Researcher: The target is a DsbA family protein from Geminicoccus.

Target sequence: MRLGLPLDDLPPGSAQLGLAADFACAWCRLTWHRLKQVARARQIGLCWLPFQVDPTIPPRGVPYRPWLVQRHGGASAADASLQRIRAAGAAEGLRFDLTAIRLQPNTGAAHRLVAAASRSGKGRRAVDLLFDGFFEQGRDIGDLAVLDSIAREVGVPRHGGEIPTIPIAVSAVGAVPVILDKQGDALVGCQPLESIRVFAELALCHPGPGSAFMSPARALRSVAQEGANAQGVQAS

Starting binder: MRRRRFRNPYFYDVSDPEEADRQFLAYLERKLARVQQEFAESSGSGDDERRERLRREMPRIRRLIRKWRRRIRDFSR

The predicted pose of the binder on its target:
């Protein structure tokens, strides 16, 4: 079980969904955009499950495009992926300015800012500003001075560069985003809005205890095993 | 191997809409099985509100399964 960072101040017993995500993941931003719509419409609390797609990134970051090309396995695959996310974002009024991004950041400190904002009831705003800062404005969200500026914009206290300790999930399986419910079910990947809506509606019937969720790594292994059984039988 | 890097942002986007719908259908089928089991186990519990909720949920999930099966069939056209 893994504790989520509550992003809402809803009554105890309210239905909750977890999002395992990283701020350097464009499909996580689109999933967050979709999930916010569903949660608002249904009074569902959101919990943030911090996740780093690449914890080996140094504090100064690395050049964005070479990292992206390596991650996709080639420049063509990287460009196709960026074109798909830009198109999907545009269709929903979500702007990505991927040419403004210079560095792939280490996102550890950004996730700790969410933890600080969560304690002040401002977690949603922190998540919004971190995603928008990186993907729309090209800000270096691994830079502590940039994070100080975002913290001031959120309206949370600062520790003169000191960042609270939180458990950050490190990808052993390499998959985000993941939406989780309190029953151990998971949606892996950036799913269509209709699927997220139905997942949330079914979760309303089964509110779980507190903010604890199945670990994202455990949930991913369960879904991957079931998918392989369903799809790997008839490859030819 | 422990040296596996996170390499493939395609896993973030199920780049095949059919695969996304197949994953969701599998979830719906698991959900139905769990709800059916809970309903069967609740027959002696006396929790009428929970039993009625489960009873309403089963036909709803069945309709969703039919909807997602149709969506998946439509990819074959």
């Amino acid at each position: 079980m893994r504790l989520g960072l509550p992003l809402d101040d809803l009554p105890p017993g309210s239905a909750q969904l977890g999002l395992a995500a990283d701020f350097a993941c464009a499909w996580c931003r689109l999933t967050w955009h979709r999930l916010k719509q569903v949660a608002r419409a249904r009074q569902i609390g959101l919990c943030w499950l911090p996740f780093q797609v690449d914890p080996t990134i140094p504090p100064r970051g690395v050049p964005y495009r070479p990292w992206l090309v390596q991650r996709h396995g080639g420049a063509s695959a990287a460009d196709a992926s960026l074109q798909r996310i830009r198109a999907a974002g545009a269709a929903e009024g979500l702007r990505f300015d991927l040419t403004a991004i210079r560095l792939q950041p280490n996102t550890g400190a950004a996730h700790r800012l969410v933890a600080a904002a969560s304690r002040s009831g401002k977690g949603r705003r922190a998540v919004d500003l971190l995603f928008d800062g990186f993907f729309e404005q090209g800000r270096d969200i691994g830079d502590l001075a940039v994070l100080d500026s975002i913290a001031r914009e959120v309206g949370v206290p600062r520790h003169g560069g000191e960042i609270p300790t939180i458990p950050i999930a490190v990808s052993a399986v390499g998959a985000v985003p993941v939406i989780l419910d309190k029953q151990g079910d998971a949606l892996v990947g950036c799913q269509p809005l209709e699927s997220i809506r139905v997942f949330a509606e079914l979760a309303l019937c089964h509110p779980g205890p507190g903010s604890a969720f199945m670990s994202p790594a455990r949930a991913l292994r369960s879904v991957a095993q079931e998918g392989a059984n369903a799809q790997g039988v008839q490859a030819s | 191997m422990r040296r596996r890097r996170f390499r493939n942002p395609y896993f973030y986007d199920v780049s095949d809409p059919e695969e996304a719908d197949r994953q969701f259908l599998a979830y719906l089928e698991r959900k139905l099985a769990r709800v059916q089991q809970e309903f069967a186990e609740s027959s002696g519990s006396g929790d009428d509100e929970r039993r009625e909720r489960l009873r309403r949920e089963m036909p709803r999930i069945r309709r969703l399964i039919r909807k997602w099966r149709r969506r998946i069939r439509d990819f074959s056209r």

Modeller: All structures and binding outcomes here are computed predictions, and none is an experimental measurement.

Researcher: The first round makes R5Q, R7Y, F24S and R60Q in the binder. Both loop arginines graze target R71. F24, in helix 1, rests against target L187, S195 and V198, and R60, in helix 2, forms a salt bridge with target E201. What happens?

Modeller: The variant underperforms the starting design in silico by a wide margin, so the start remains our template. No reliable binding arrangement emerges. Removing a buried ring and a charge pair together may be responsible, but no single substitution can be blamed.

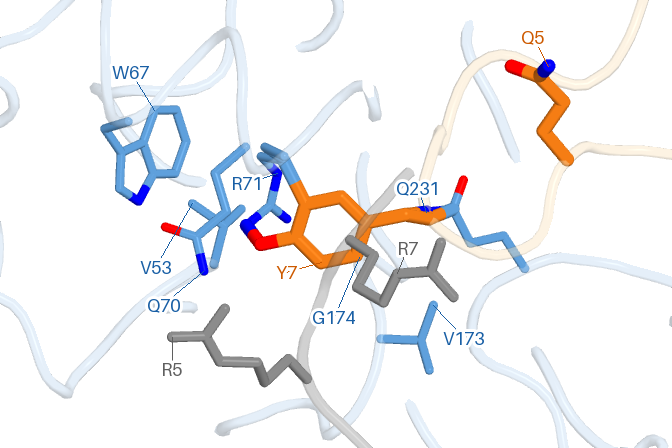
R7Y and R5Q near target Q70 and R71, with old side chains gray, new ones orange and target residues blue. Each close-up shows one of several predicted models, with close polar atoms joined by dashes; some don't hold up in repeat predictions, and the text doesn't count them.

Researcher: What about E57L? This helix 2 glutamate lies against target C205.

Modeller: It outperforms the template in silico and is carried forward. Leucine touches both C205 and H206, and the binder shifts, with its K31 trading a hydrogen bond to target Q183 for one to H206. A nonpolar side chain probably suits this spot because burying a carboxylate is costly.

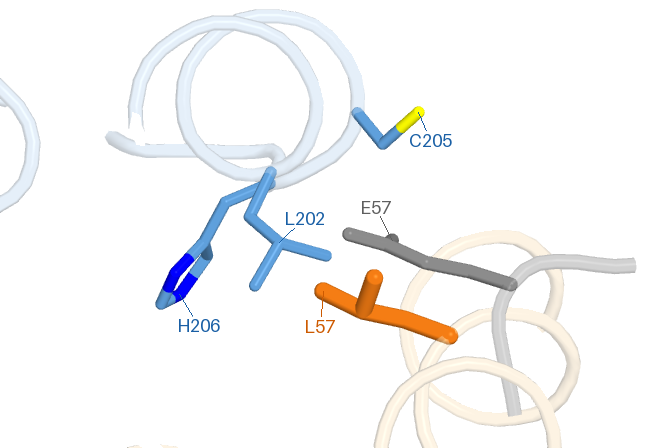
E57L beside target L202, C205 and H206.

Researcher: Next is F11H, in the loop preceding helix 1. The phenylalanine now leans on target W67.

Modeller: In silico it matches the template, which stays. Histidine only brushes target W27, H72 and S81, so the W67 contact seems dispensable.

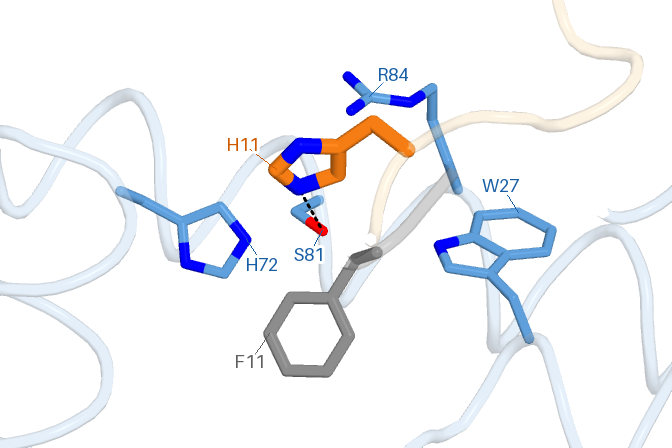
F11H near target W27, H72 and S81, with the old binder overlaid on the new pose.

Researcher: And P9N, Y10D, F11P and S15A in that loop? On the target, P9 skims G174 and A175, Y10 meets V53, R71 and G174, F11 meets W67, and S15 skims W27 and R84.

Modeller: The result is level with the template in silico, and none is kept. The binder shifts, D10 hydrogen-bonds to target W27 and N9 grazes R71, while P11 and A15 make no lasting contact. This loop appears to tolerate different arrangements.

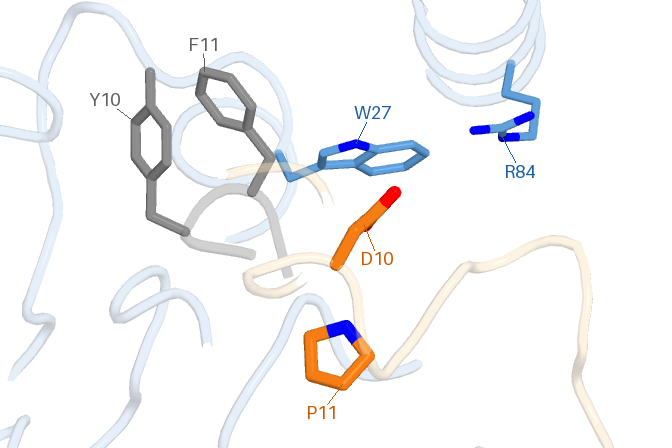
Y10D and F11P near target W27 and R84, with the old binder overlaid on the new pose.

Researcher: Now Y10D comes with N8S, D13V and V14F. Binder N8 has no regular partner and Y10 sits as before. D13 touches target W27 and pairs with R84, while V14 covers target G189 and C190.

Modeller: Again there is no real change in silico, so the template holds. D10 forms a salt bridge with target R71, which S8 brushes. V13 keeps W27 but loses the charge pair, and F14 only skims V188 and Q191. Gains and losses may cancel.

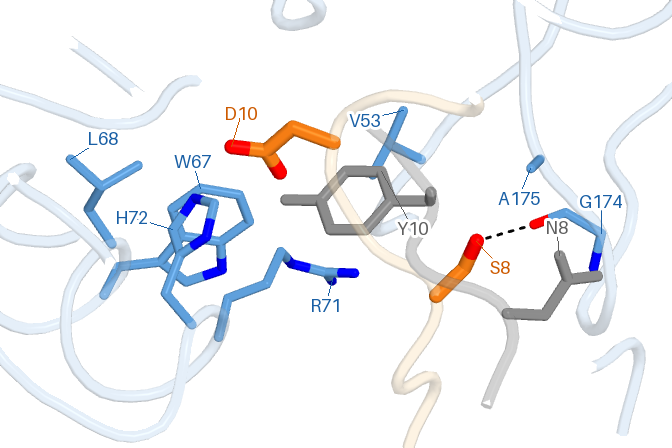
Y10D and N8S near target V53, R71 and G174.

Researcher: How about F6R, Y10N, Y12G and L64Y? In the loop, F6 is now unengaged, Y10 touches target V53, R71 and G174, and Y12 touches V188 and G189. L64, in helix 2, contacts target V198 and L202.

Modeller: This set outperforms the template in silico, and all four substitutions join the new template. The pose moves, and none of the three new loop residues holds onto the target. Y64 lies against V198 and E201 and hydrogen-bonds to the latter. Tyrosine plausibly suits a nonpolar patch edged by an acid, though its contribution isn't isolated.

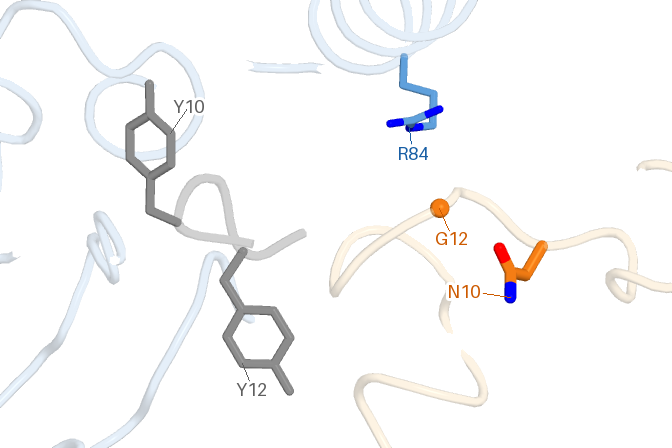
Y10N and Y12G near target R84, with the old binder overlaid on the new pose.

Researcher: The next round combines F24Y, R34N, L54H and Y64R. F24 contacts target L187, S195 and V198, and Y64 contacts V198 and E201. R34, in helix 1, bonds to target Q183 and D185, while L54, in helix 2, grazes H206.

Modeller: It underperforms heavily in silico and is dropped. In a shifted pose, Y24 loses L187 and N34 scarcely reaches D185. R64 keeps V198 but exchanges E201 for a salt bridge with E194. H54 gains a hydrogen bond to H206, which presumably cannot offset the losses.

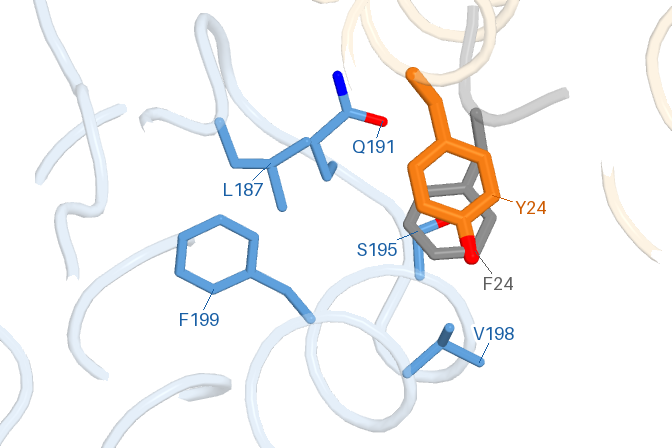
F24Y among target L187, S195, V198 and F199.

Researcher: What of D13Q, L28I, K31D and R34E? D13 touches target W27, and L28 skims V198 and L202. K31 and R34 both form salt bridges with target D185, and they hydrogen-bond to H206 and Q183 respectively.

Modeller: In silico this underperforms the template severely, so we discard it. Q13 and I28 make only glancing contacts. D31 and E34 both put negative charge beside D185, and the binder shifts. Repulsion is the likeliest cause, even though D31 still bonds to H206 and E34 finds target R218.

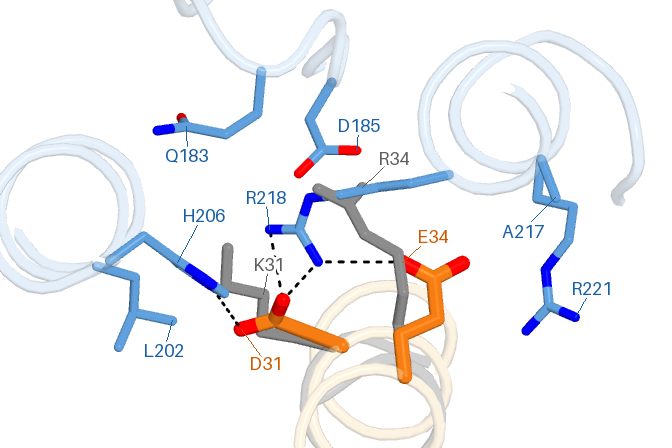
K31D and R34E near target D185, H206 and R218.

Researcher: Then F11D, G12Q, F24N and R60H? Neither loop residue has a stable partner. F24 occupies its patch on target L187, S195 and V198, while R60 pairs with E201 and touches C205.

Modeller: The variant underperforms by a large margin in silico, leaving the template unchanged. With the binder displaced, D11 pairs with target R84 and Q12 makes a backbone hydrogen bond to C190. But N24 retains only S195, and H60 disengages. As in the first round, positions 24 and 60 change together, suggesting that losing both sets of contacts is costly.

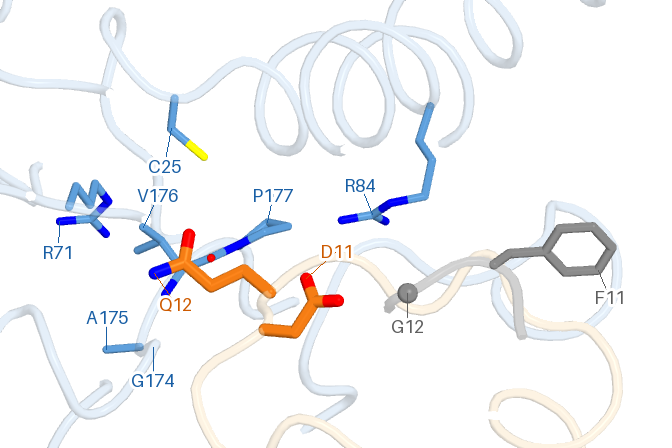
G12Q and F11D near target R71 and R84, with the old binder overlaid on the new pose.

Researcher: What does R34K do alone? The arginine bonds to target D185 and to both the backbone and side chain of Q183.

Modeller: It ties with the template in silico and isn't adopted. Lysine keeps the salt bridge and the backbone hydrogen bond, so positive charge seems more important than arginine's extra bond.

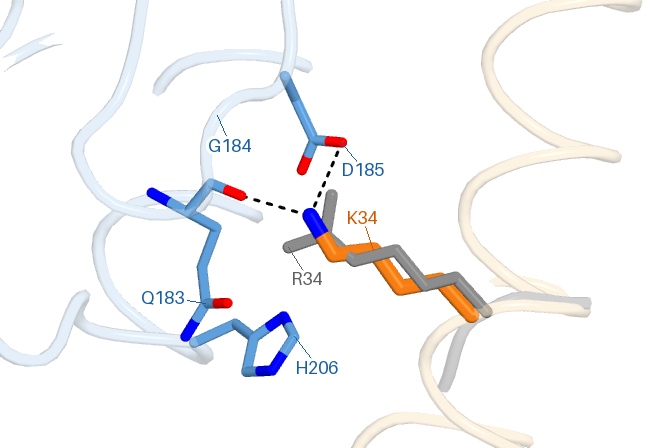
R34K beside target Q183 and D185.

Researcher: Consider F11P, S15A, Q23Y and A26D. Binder F11 and A26 have no consistent contacts, S15 brushes target W27, and Q23, in helix 1, hydrogen-bonds to Q191.

Modeller: Performance in silico is comparable, and the template stands. P11 touches target A175, while A15 stays clear. Y23 rests on Q191 and bonds to the V188 backbone. D26 sits near target E226, but the like charges carry no evident net penalty here.

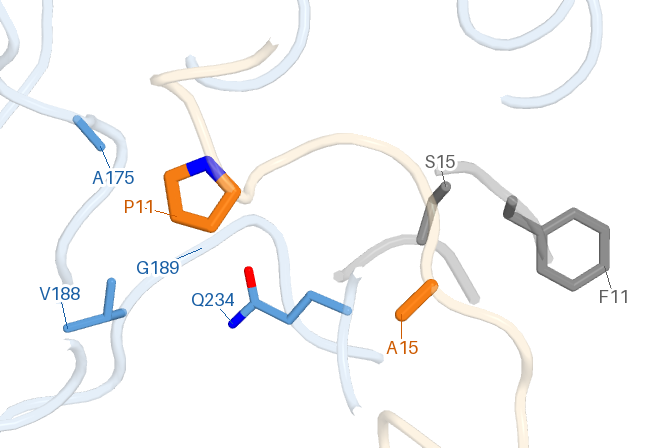
F11P and S15A near target A175, V188 and G189, with the old binder overlaid on the new pose.

Researcher: And F11Q, F24Q, Y64H and W68Y? F11 is free, F24 covers target L187, S195 and V198, and Y64 meets V198 and E201. W68, in helix 2, lies against target E194 and V198.

Modeller: These perform about as well as the template in silico and aren't retained. Q11 reaches target A175, and Y68 makes only faint contacts. H64 preserves V198 and the hydrogen bond to E201. Q24 touches S195 and bonds to its backbone, which may compensate for the missing ring. Phenylalanine is therefore not indispensable, at least with R60 present.

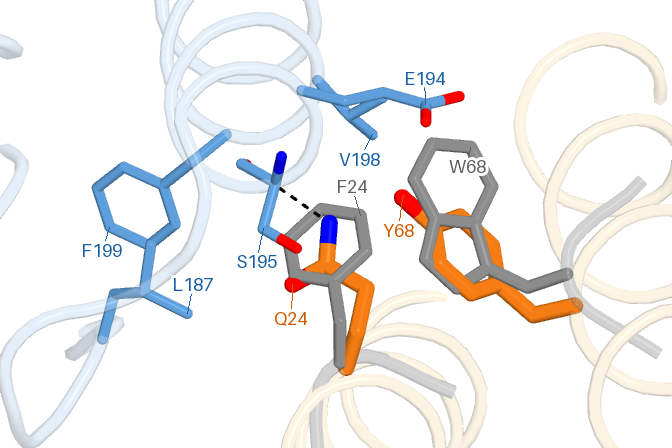
F24Q and W68Y near target E194, S195 and V198.

Researcher: What about E38Q? This helix 1 glutamate hydrogen-bonds to target H206.

Modeller: It makes no appreciable difference in silico, so E38 stays. Glutamine keeps the bond, suggesting that the charge is unnecessary.

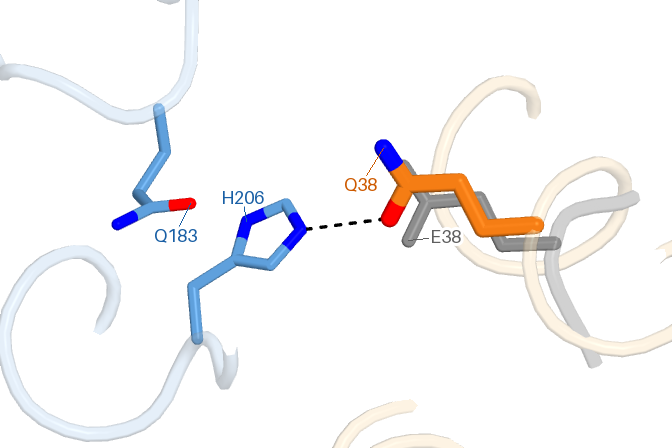
E38Q near target Q183 and H206.

Researcher: And Q23Y by itself, replacing the glutamine that bonds to target Q191?

Modeller: It is on a par with the template in silico, and we keep Q23. Tyrosine spreads over target L187, V188 and Q191 and bonds to the V188 backbone. The added contact brings no predicted benefit, perhaps because one hydrogen bond simply replaces another.

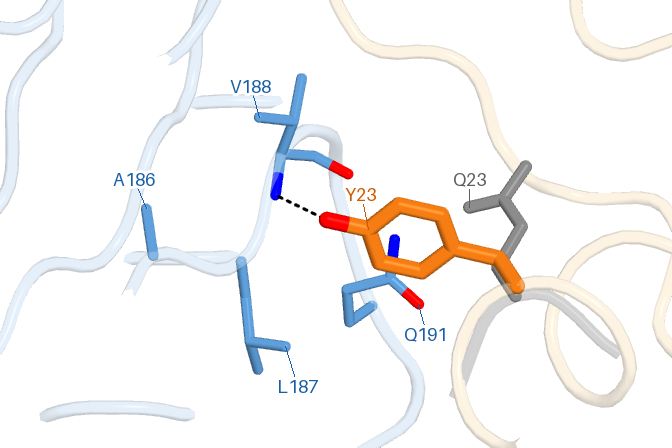
Q23Y beside target L187, V188 and Q191.

Researcher: How does P9N fare alone? The loop proline has no persistent contact with the target.

Modeller: Neither does the asparagine's arrival change the outcome: the variant equals the template in silico, and P9 remains. N9 also stays off the target, which probably explains the tolerance.

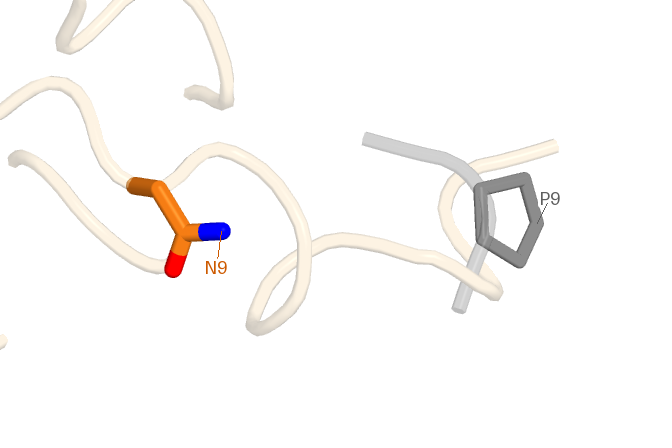
P9N with no target residue close enough to draw, and the old binder overlaid on the new pose.

Researcher: What about R53K in helix 2? The arginine lightly touches target C205 and P207.

Modeller: The two designs perform alike in silico, so the template stays. Lysine settles against P207, and binder R50 gains a hydrogen bond to that residue's backbone. These contacts seem too peripheral to matter much.

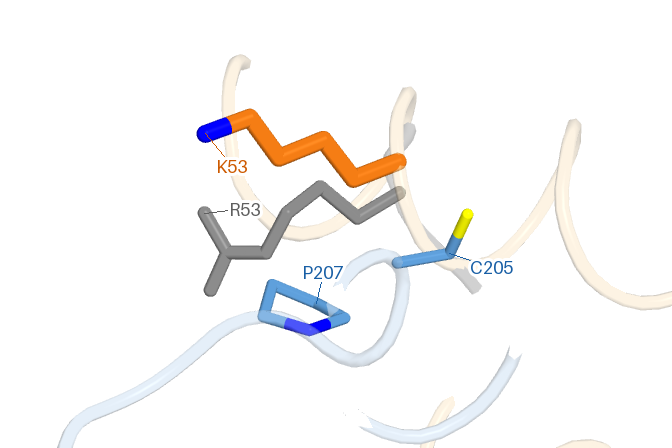
R53K near target C205 and P207.

Researcher: Which design is best overall?

Modeller: The one carrying E57L together with F6R, Y10N, Y12G and L64Y. It outperforms the start in silico, and its interface is predicted with confidence.

Final sequence: MRRRRRRNPNFGDVSDPEEADRQFLAYLERKLARVQQEFAESSGSGDDERRERLRRLMPRIRRYIRKWRRRIRDFSR

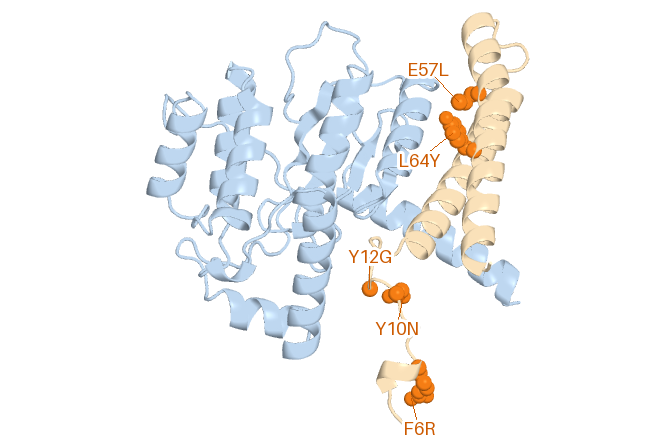
The final complex, with the target pale blue, the binder pale orange and side chains that differ from the start as orange spheres.

Researcher: So what does this target want from a binder?

Modeller: The predictions favor two helices covering the target's L187 strand and its helix from E194 to C205. Binder F24, Y27, I61, Y64 and W68 supply mostly nonpolar contact around target L187, V198, F199 and L202. Leucine at 57, against target H206, is the only improvement traced to a single substitution. Position 64 seems suited to a ring that can hydrogen-bond to E201.

Around that core, the predictions favor positive side chains facing the target's acids: K31 and R34 at D185, R60 at E201, and R30 at E226. Lysine also serves at 34, and positions 23 and 38 accept alternatives that retain a hydrogen bond. The loop before helix 1 tolerates many changes.

The combinations to avoid, judging from rounds with several substitutions, are acids at 31 and 34 beside D185, and weakening position 24 while also removing the positive charge at 34 or 60.